The surface this binder covers lies on a nuclear transport factor 2 family protein from a Gemmatimonadota bacterium. It is mostly a set of strands bearing aromatic and aliphatic side chains, with loops and charged residues around the edges. The binder is a 64-residue minibinder that lays two helices against it.

Target sequence: MDRDRADIEAIHRLLNRYQQAHREKDWDTVRACHDETYFRWFGCGSTDPTDWIPHLFLVQSEMQEWGETRMPEDVNYEQEQQILQTDVRGNMAISVVRESGRWRSDTGQIYSRWDDCQNVWFTGRIKGEWKIVGAFFPDITPCK

Starting binder sequence: MLTFDEYLELKHVQVSAFIEKLKEEIEEIAEEDGNPEENERYRELVDSLRRSKKFRKLVEETRA

Folding the sequences together gives this model.
């Protein structure tokens, strides 16, 4: 298997593990999937980059707090994805992923939802391991 | 959909602007606080600056 194919497989395992960790509420694994620097932005349904909203880099405590305090115990993560393409260049890669997901309570209440979004994930090879370093969510508008 | 190079350039622009914003806030705290090294916000910003520069370096190495 050539280097690019092996890297693509590792990246896909990382992206799938990231989603599975959310389903398991394994916040330590969610944090471990990222490099210490994670820089993303939301496209808000616009093709004009000046409309895009940057999300500040996540501090380690913010990642843990987000998962543990913003989602009640009875709210569960549901997500489906199809990785459409992954392009590797040296120590970085871009993956285009079609995803649908939601946070849903045991009683069926929906806390957030995205449907059939084509999201862009940025990964980096750091100290021999692939880690998530950023994302772009073109059709998502962040909550206030 | 943007190309790989276009995504890298946008990431570089965005993180560069964020780095400058961090530097400004760090300087403001250092001017107002007699002991900034014990200020929790200051320490968080300095750490964020280090991490942001690391990310920018990765982007720059990938562009080359």
């Amino acid at each position: 298997m050539d280097r690019d194919r092996a890297d693509i497989e590792a990246i896909h395992r990382l992206l799938n593990r990231y989603q599975q960790a959310h389903r398991e509420k394994d916040w330590d694994t969610v944090r471990a999937c990222h490099d210490e620097t994670y820089f993303r932005w939301f496209g808000c349904g616009s093709t004009d980059p000046t409309d895009w909203i940057p999300h500040l880099f996540l501090v380690q405590s913010e990642m843990q707090e987000w998962g543990e305090t913003r989602m009640p115990e009875d709210v569960n993560y549901e997500q489906e994805q199809q990785i459409l393409q992954t392009d590797v260049r040296g120590n970085m890669a871009i993956s285009v992923v079609r995803e649908s997901g939601r946070w849903r309570s045991d009683t069926g209440q929906i806390y957030s939802r995205w449907d059939d979004c084509q999201n862009v994930w940025f990964t980096g090879r750091i100290k021999g391991e692939w880690k998530i370093v950023g994302a772009f969510f073109p059709d998502i508008t962040p909550c206030k | 959909m943007l190309t790989f190079d276009e995504y890298l350039e946008l990431k570089h622009v965005q993180v560069s602007a964020f780095i400058e914003k961090l530097k400004e806030e760090i300087e403001e705290i250092a001017e107002e606080d007699g002991n900034p090294e014990e200020n929790e916000r200051y320490r968080e910003l300095v750490d964020s600056l280090r991490r942001s520069k690391k990310f920018r370096k990765l982007v720059e190495e990938t562009r080359a």

All structures and effects here come from computation, not from experiment. Each candidate edits the working design, meaning the best binder so far, and is compared with it.

F4H is predicted to be strongly deleterious. In the first helix, the binder's Phe4 rests against the target's Asp87, Arg89, Met92, Ala93 and Ile94. With histidine, the complex cannot be modelled reliably. A smaller, more polar ring probably suits the greasy parts of this patch poorly.

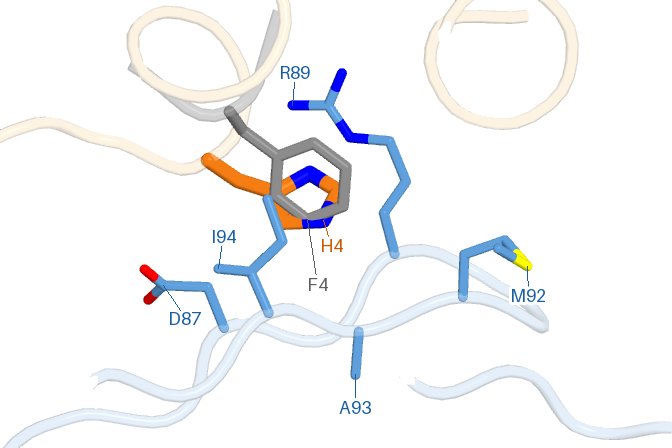
F4H beside the target's Asp87, Arg89, Met92, Ala93 and Ile94, with the old side chain gray, the new one orange and target residues blue. These views use one predicted model apiece and draw its polar contacts as dashes; some don't hold up in repeat predictions, and the text doesn't count them.

R50L/S52D/V59L, all in the second helix, is computed to be very unfavorable, and its placement is uncertain. Leucine cannot keep binder Arg50's salt bridge to target Glu36, and the new aspartate adds negative charge near an acidic edge. Either could hurt, though binder Ser52 and Val59 had little contact to lose.

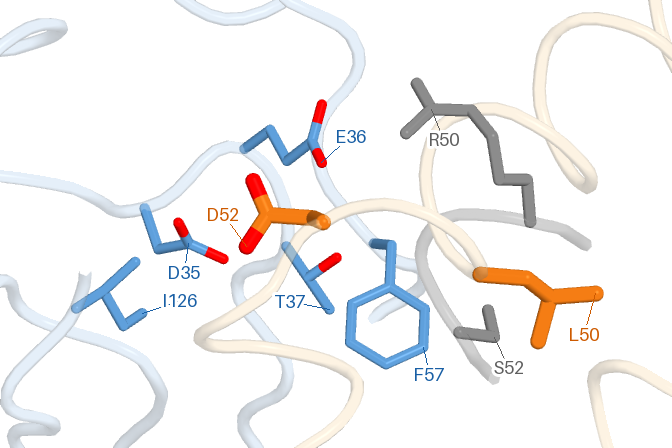
S52D and R50L, laid onto the earlier design's pose, with target Asp35, Glu36, Thr37, Phe57 and Ile126.

For M1V/K11R/S48G, the predicted effect is negative, again without a dependable pose. Binder Met1 touches target Val96, while binder Lys11 lies against target Trp41 and Phe122 and hydrogen-bonds to the backbone of Phe39 and Ala135. Arginine may be too bulky there, or glycine may loosen the second helix.

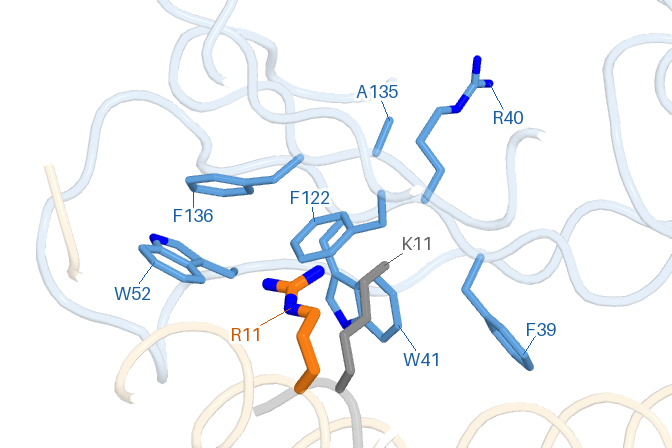
K11R with target Phe39, Arg40, Trp41, Trp52, Phe122, Ala135 and Phe136.

L8K/Q14F/R51Y is predicted to diminish binding sharply, leaving no clear docking position. It puts a charge where binder Leu8 meets target Met92, enlarges the lightly engaged Gln14, and replaces Arg51, which hydrogen-bonds to the target backbone at Glu36 and Leu58. The blame cannot be divided among them.

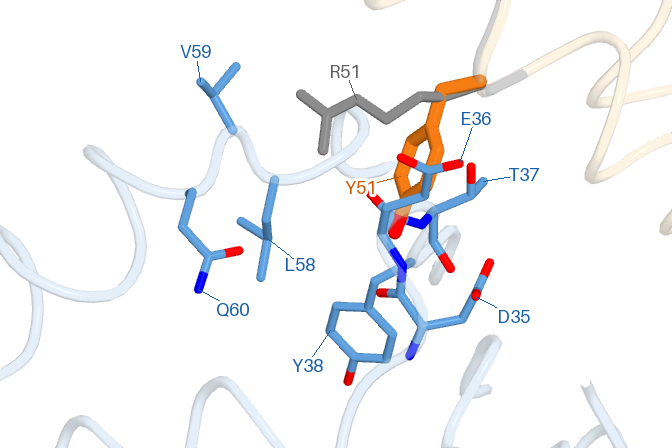
R51Y, laid onto the earlier design's pose, with target Asp35 through Tyr38 and Leu58 through Gln60.

F4V is computed to be unfavorable, and its pose is also unresolved. Valine is hydrophobic but probably too short to span the target patch from Asp87 to Ile94. Together with the histidine result, this suggests that binder position 4 needs size as well as nonpolar character.

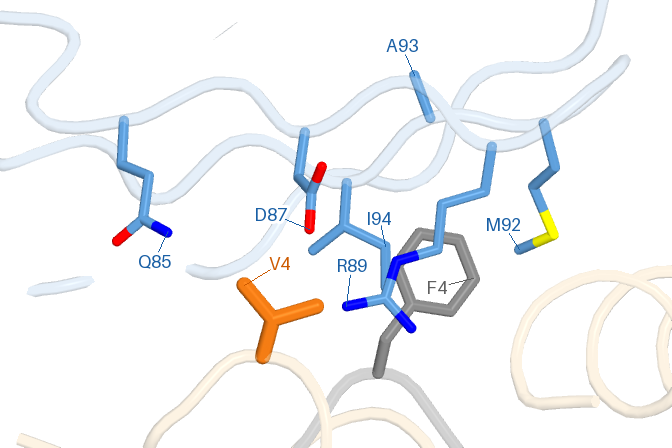
F4V with target Gln85, Asp87, Arg89, Met92, Ala93 and Ile94.

K11L is predicted to be beneficial. Leucine gives up the lysine's backbone hydrogen bonds but still sits against target Trp41 and Phe122. Those bonds may not have repaid the cost of burying a charge among aromatic rings. Target Trp52 also trades its contact with binder Leu10 for one with Leu2. This candidate becomes the working design.

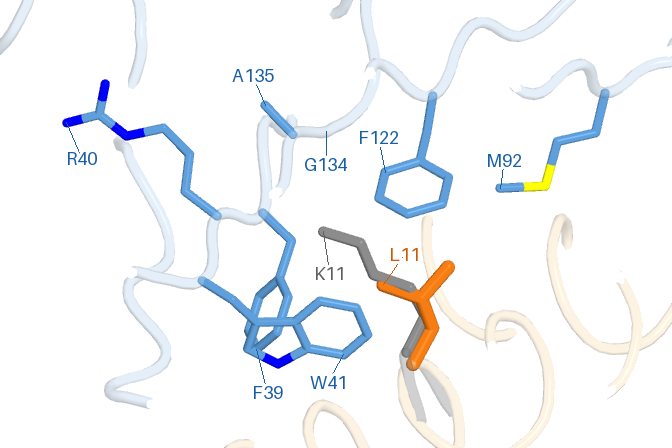
K11L with target Phe39, Arg40, Trp41, Met92, Phe122, Gly134 and Ala135.

Y7N/Q14M/A64Q has a large negative predicted effect. Binder Tyr7 reaches across target Trp41, Ile94, Val120, Phe122 and Phe136, whereas asparagine keeps only Ile94. Binder Met14 exchanges target Pro54 for Phe122, and position 64 stays off the interface. The lost ring is a plausible cause, though it is not isolated here.

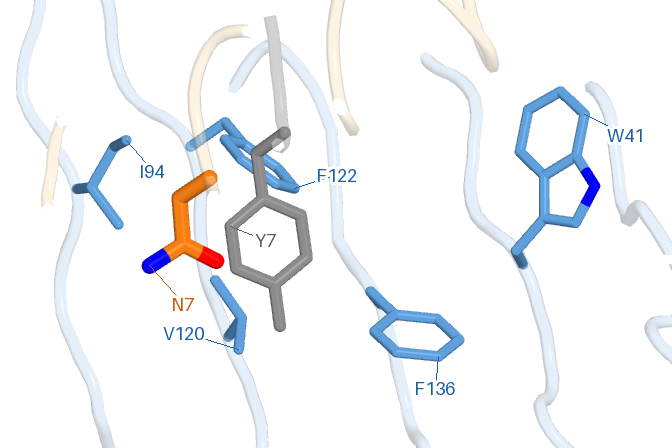
Y7N with target Trp41, Ile94, Val120, Phe122 and Phe136.

Y7E/L11V/F55Y is also computed to be highly unfavorable. The glutamate touches only target Ile94 and Val120, placing a charge on nonpolar ground. Binder Val11 retains the leucine's partners, while Tyr55 stays on target Phe39 and Val133 but loses Thr37. The poorly matched charge may be the main cost.

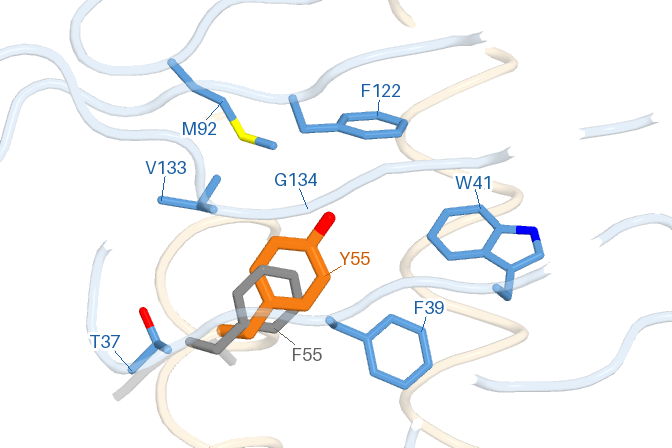
F55Y with target Thr37, Phe39, Trp41, Met92, Phe122, Val133 and Gly134.

V15I is predicted to be neutral. Binder Val15 only grazes target Phe39, and the longer isoleucine settles against it, as does binder Leu11. The extra contact brings no clear gain, so the edit is not kept.

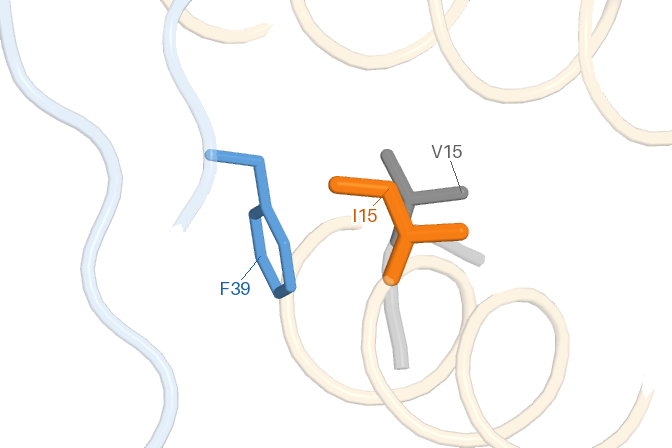
V15I next to target Phe39.

Y7N/L8Y/Q14E leaves predicted binding about where it was. Binder Asn7 again holds only target Ile94, and Glu14 loses target Pro54. Binder Tyr8, however, extends beyond the leucine's contact with target Met92 to Arg89 and Ile94, and hydrogen-bonds to Asp87. The new ring may make up for the missing one. The working design still carries K11L alone.

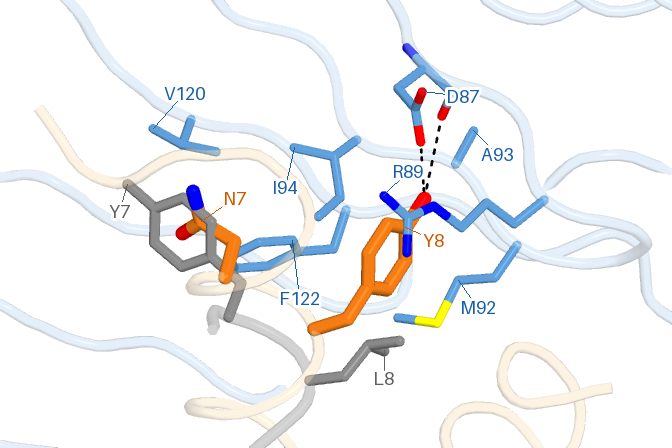
L8Y and Y7N with target Asp87, Arg89, Met92, Ala93, Ile94, Val120 and Phe122.

Y7N by itself is predicted to be strongly deleterious. Asparagine reaches target Ile94 and Phe122 but gives up Trp41, Val120 and Phe136. The tyrosine's broad coverage appears to matter in this setting, which implies that the accompanying edits offset its loss in the previous candidate.

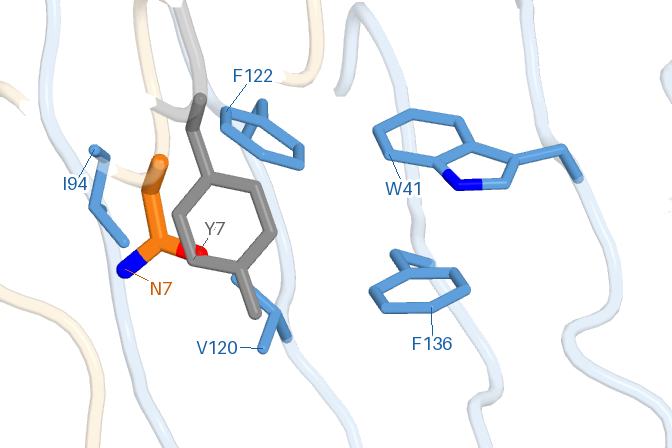
Y7N with target Trp41, Ile94, Val120, Phe122 and Phe136.

With Q14F/R50Q/R51K, predicted binding diminishes. Binder Phe14 loses target Phe39, and Gln50 drops the salt bridge to target Glu36. Binder Lys51 still pairs with Glu36 but lacks the backbone hydrogen bond to target Thr37. The unedited binder Lys54 also loses its bridges to target Asp35 and Glu36, so a weaker hold on this acidic edge is a reasonable explanation.

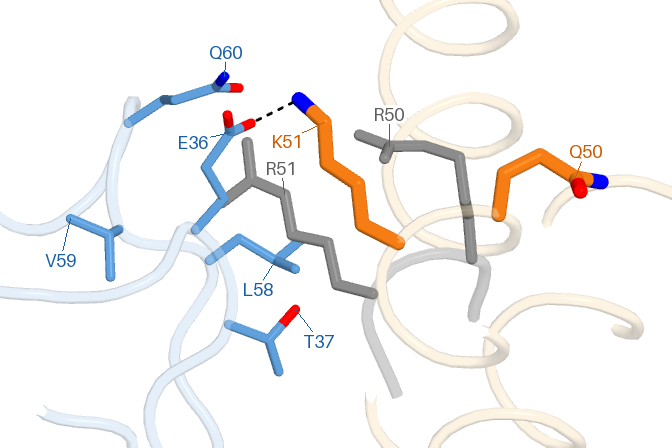
R51K and R50Q with target Glu36, Thr37, Leu58, Val59 and Gln60.

T62I is computed to be markedly unfavorable. Near the end of the second helix, binder Thr62 touches target Arg89 and Met92, and isoleucine keeps only Met92. Binder Arg50's salt bridge disappears too. A small polar group may suit this edge better, but the contacts do not fully explain so large an effect.

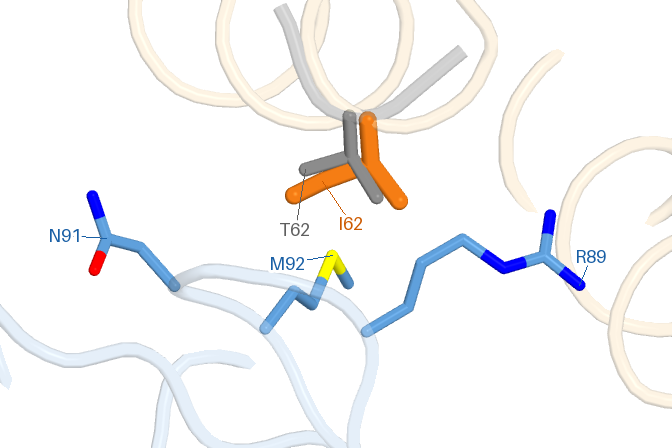
T62I with target Arg89, Asn91 and Met92.

The predicted effect of F4A/Y7L/L58M is negative. Both rings near the start of the first helix shrink, leaving binder Ala4 with only target Asp87 and Leu7 with only target Val120. Binder Met58 loses target Asn91 and picks up Ile126 and Val133, apparently too little to compensate.

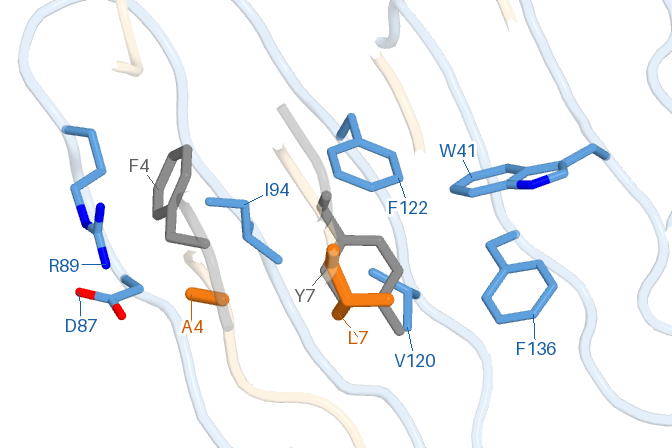
Y7L and F4A with target Trp41, Asp87, Arg89, Ile94, Val120, Phe122 and Phe136.

M1R/F18L/F55H is predicted to be deleterious. Binder Arg1 lets go of target Val96, and position 18 moves from target Leu56 to Thr37. Binder His55 hydrogen-bonds to target Asp35 and touches Ile126, leaving the phenylalanine's site on Thr37, Phe39 and Val133. The polar replacements may be surrendering useful hydrophobic contact.

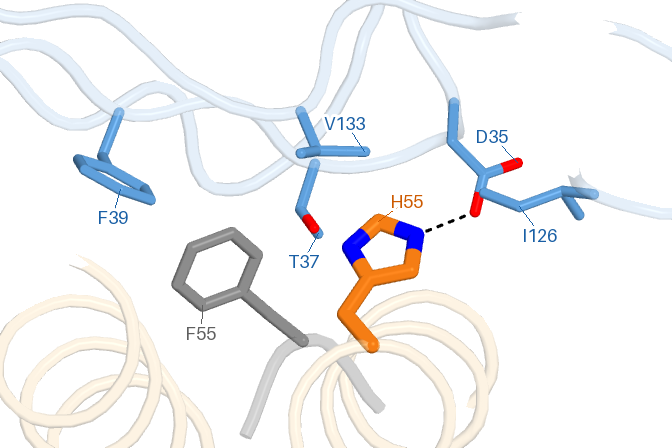
F55H with target Asp35, Thr37, Phe39, Ile126 and Val133.

Y7N/F18L/F55L is predicted to boost binding greatly. Binder Asn7 lies against target Ile94, Val120 and Phe122, while binder Leu10 and Leu11 take over target Phe136, which the tyrosine used to cover. Binder Leu18 shifts from target Leu56 to Phe39 and Pro54, and Leu55 keeps target Thr37 and Val133 while releasing Phe39.

Trimming these rings together may let the helices seat differently. Y7N was costly alone, so the gain depends on one or both of its partners, and no single edit can take the credit. The whole set is carried forward.

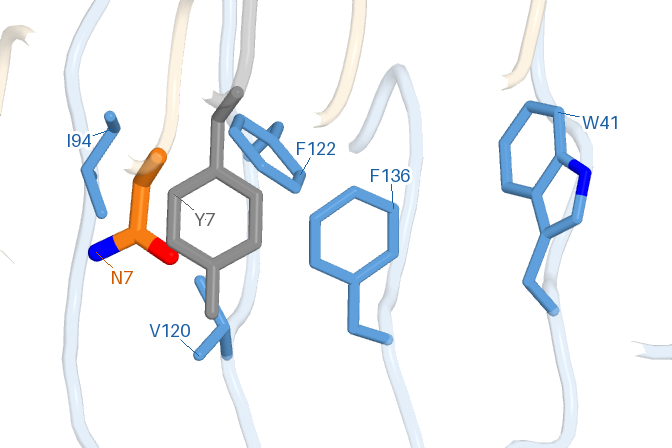
Y7N with target Trp41, Ile94, Val120, Phe122 and Phe136.

The best design overall is therefore Y7N/K11L/F18L/F55L. It is predicted to bind far better than the starting binder, and its interface is modelled with confidence.

Final binder sequence: MLTFDENLELLHVQVSALIEKLKEEIEEIAEEDGNPEENERYRELVDSLRRSKKLRKLVEETRA

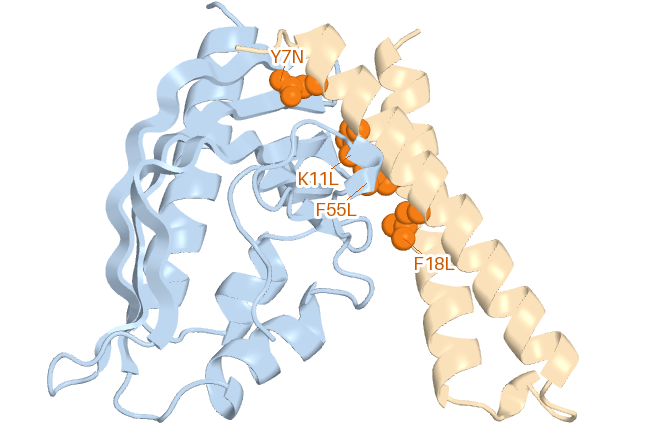
The whole final complex, with the target pale blue, the binder pale orange and side chains that differ from the start as orange spheres.

For this target, the predictions favor a hydrophobic center with polar edges. On the binder's first helix, they prefer phenylalanine at position 4, over target Ile94 and its neighbors, and leucine rather than lysine at position 11, against target Trp41, Phe122 and Phe136. Leucines at binder positions 8 and 58 cover target Met92, while those at 18 and 55 meet target Phe39 and Val133, respectively. Binder position 7 depends on its setting: tyrosine is favored with phenylalanines at 18 and 55, but asparagine works well when both are leucine.

At the edges, the best model keeps binder Arg50 and Lys54 paired with target Glu36, binder Asp5 paired with target Arg89, and the small Thr62 nearby. The predictions argue against shrinking binder Phe4, putting isoleucine at position 62 or removing Tyr7 without compensation. More tentatively, since these edits came in groups, they also discourage adding charge to the hydrophobic center or stripping positive charge from the side facing target Glu36.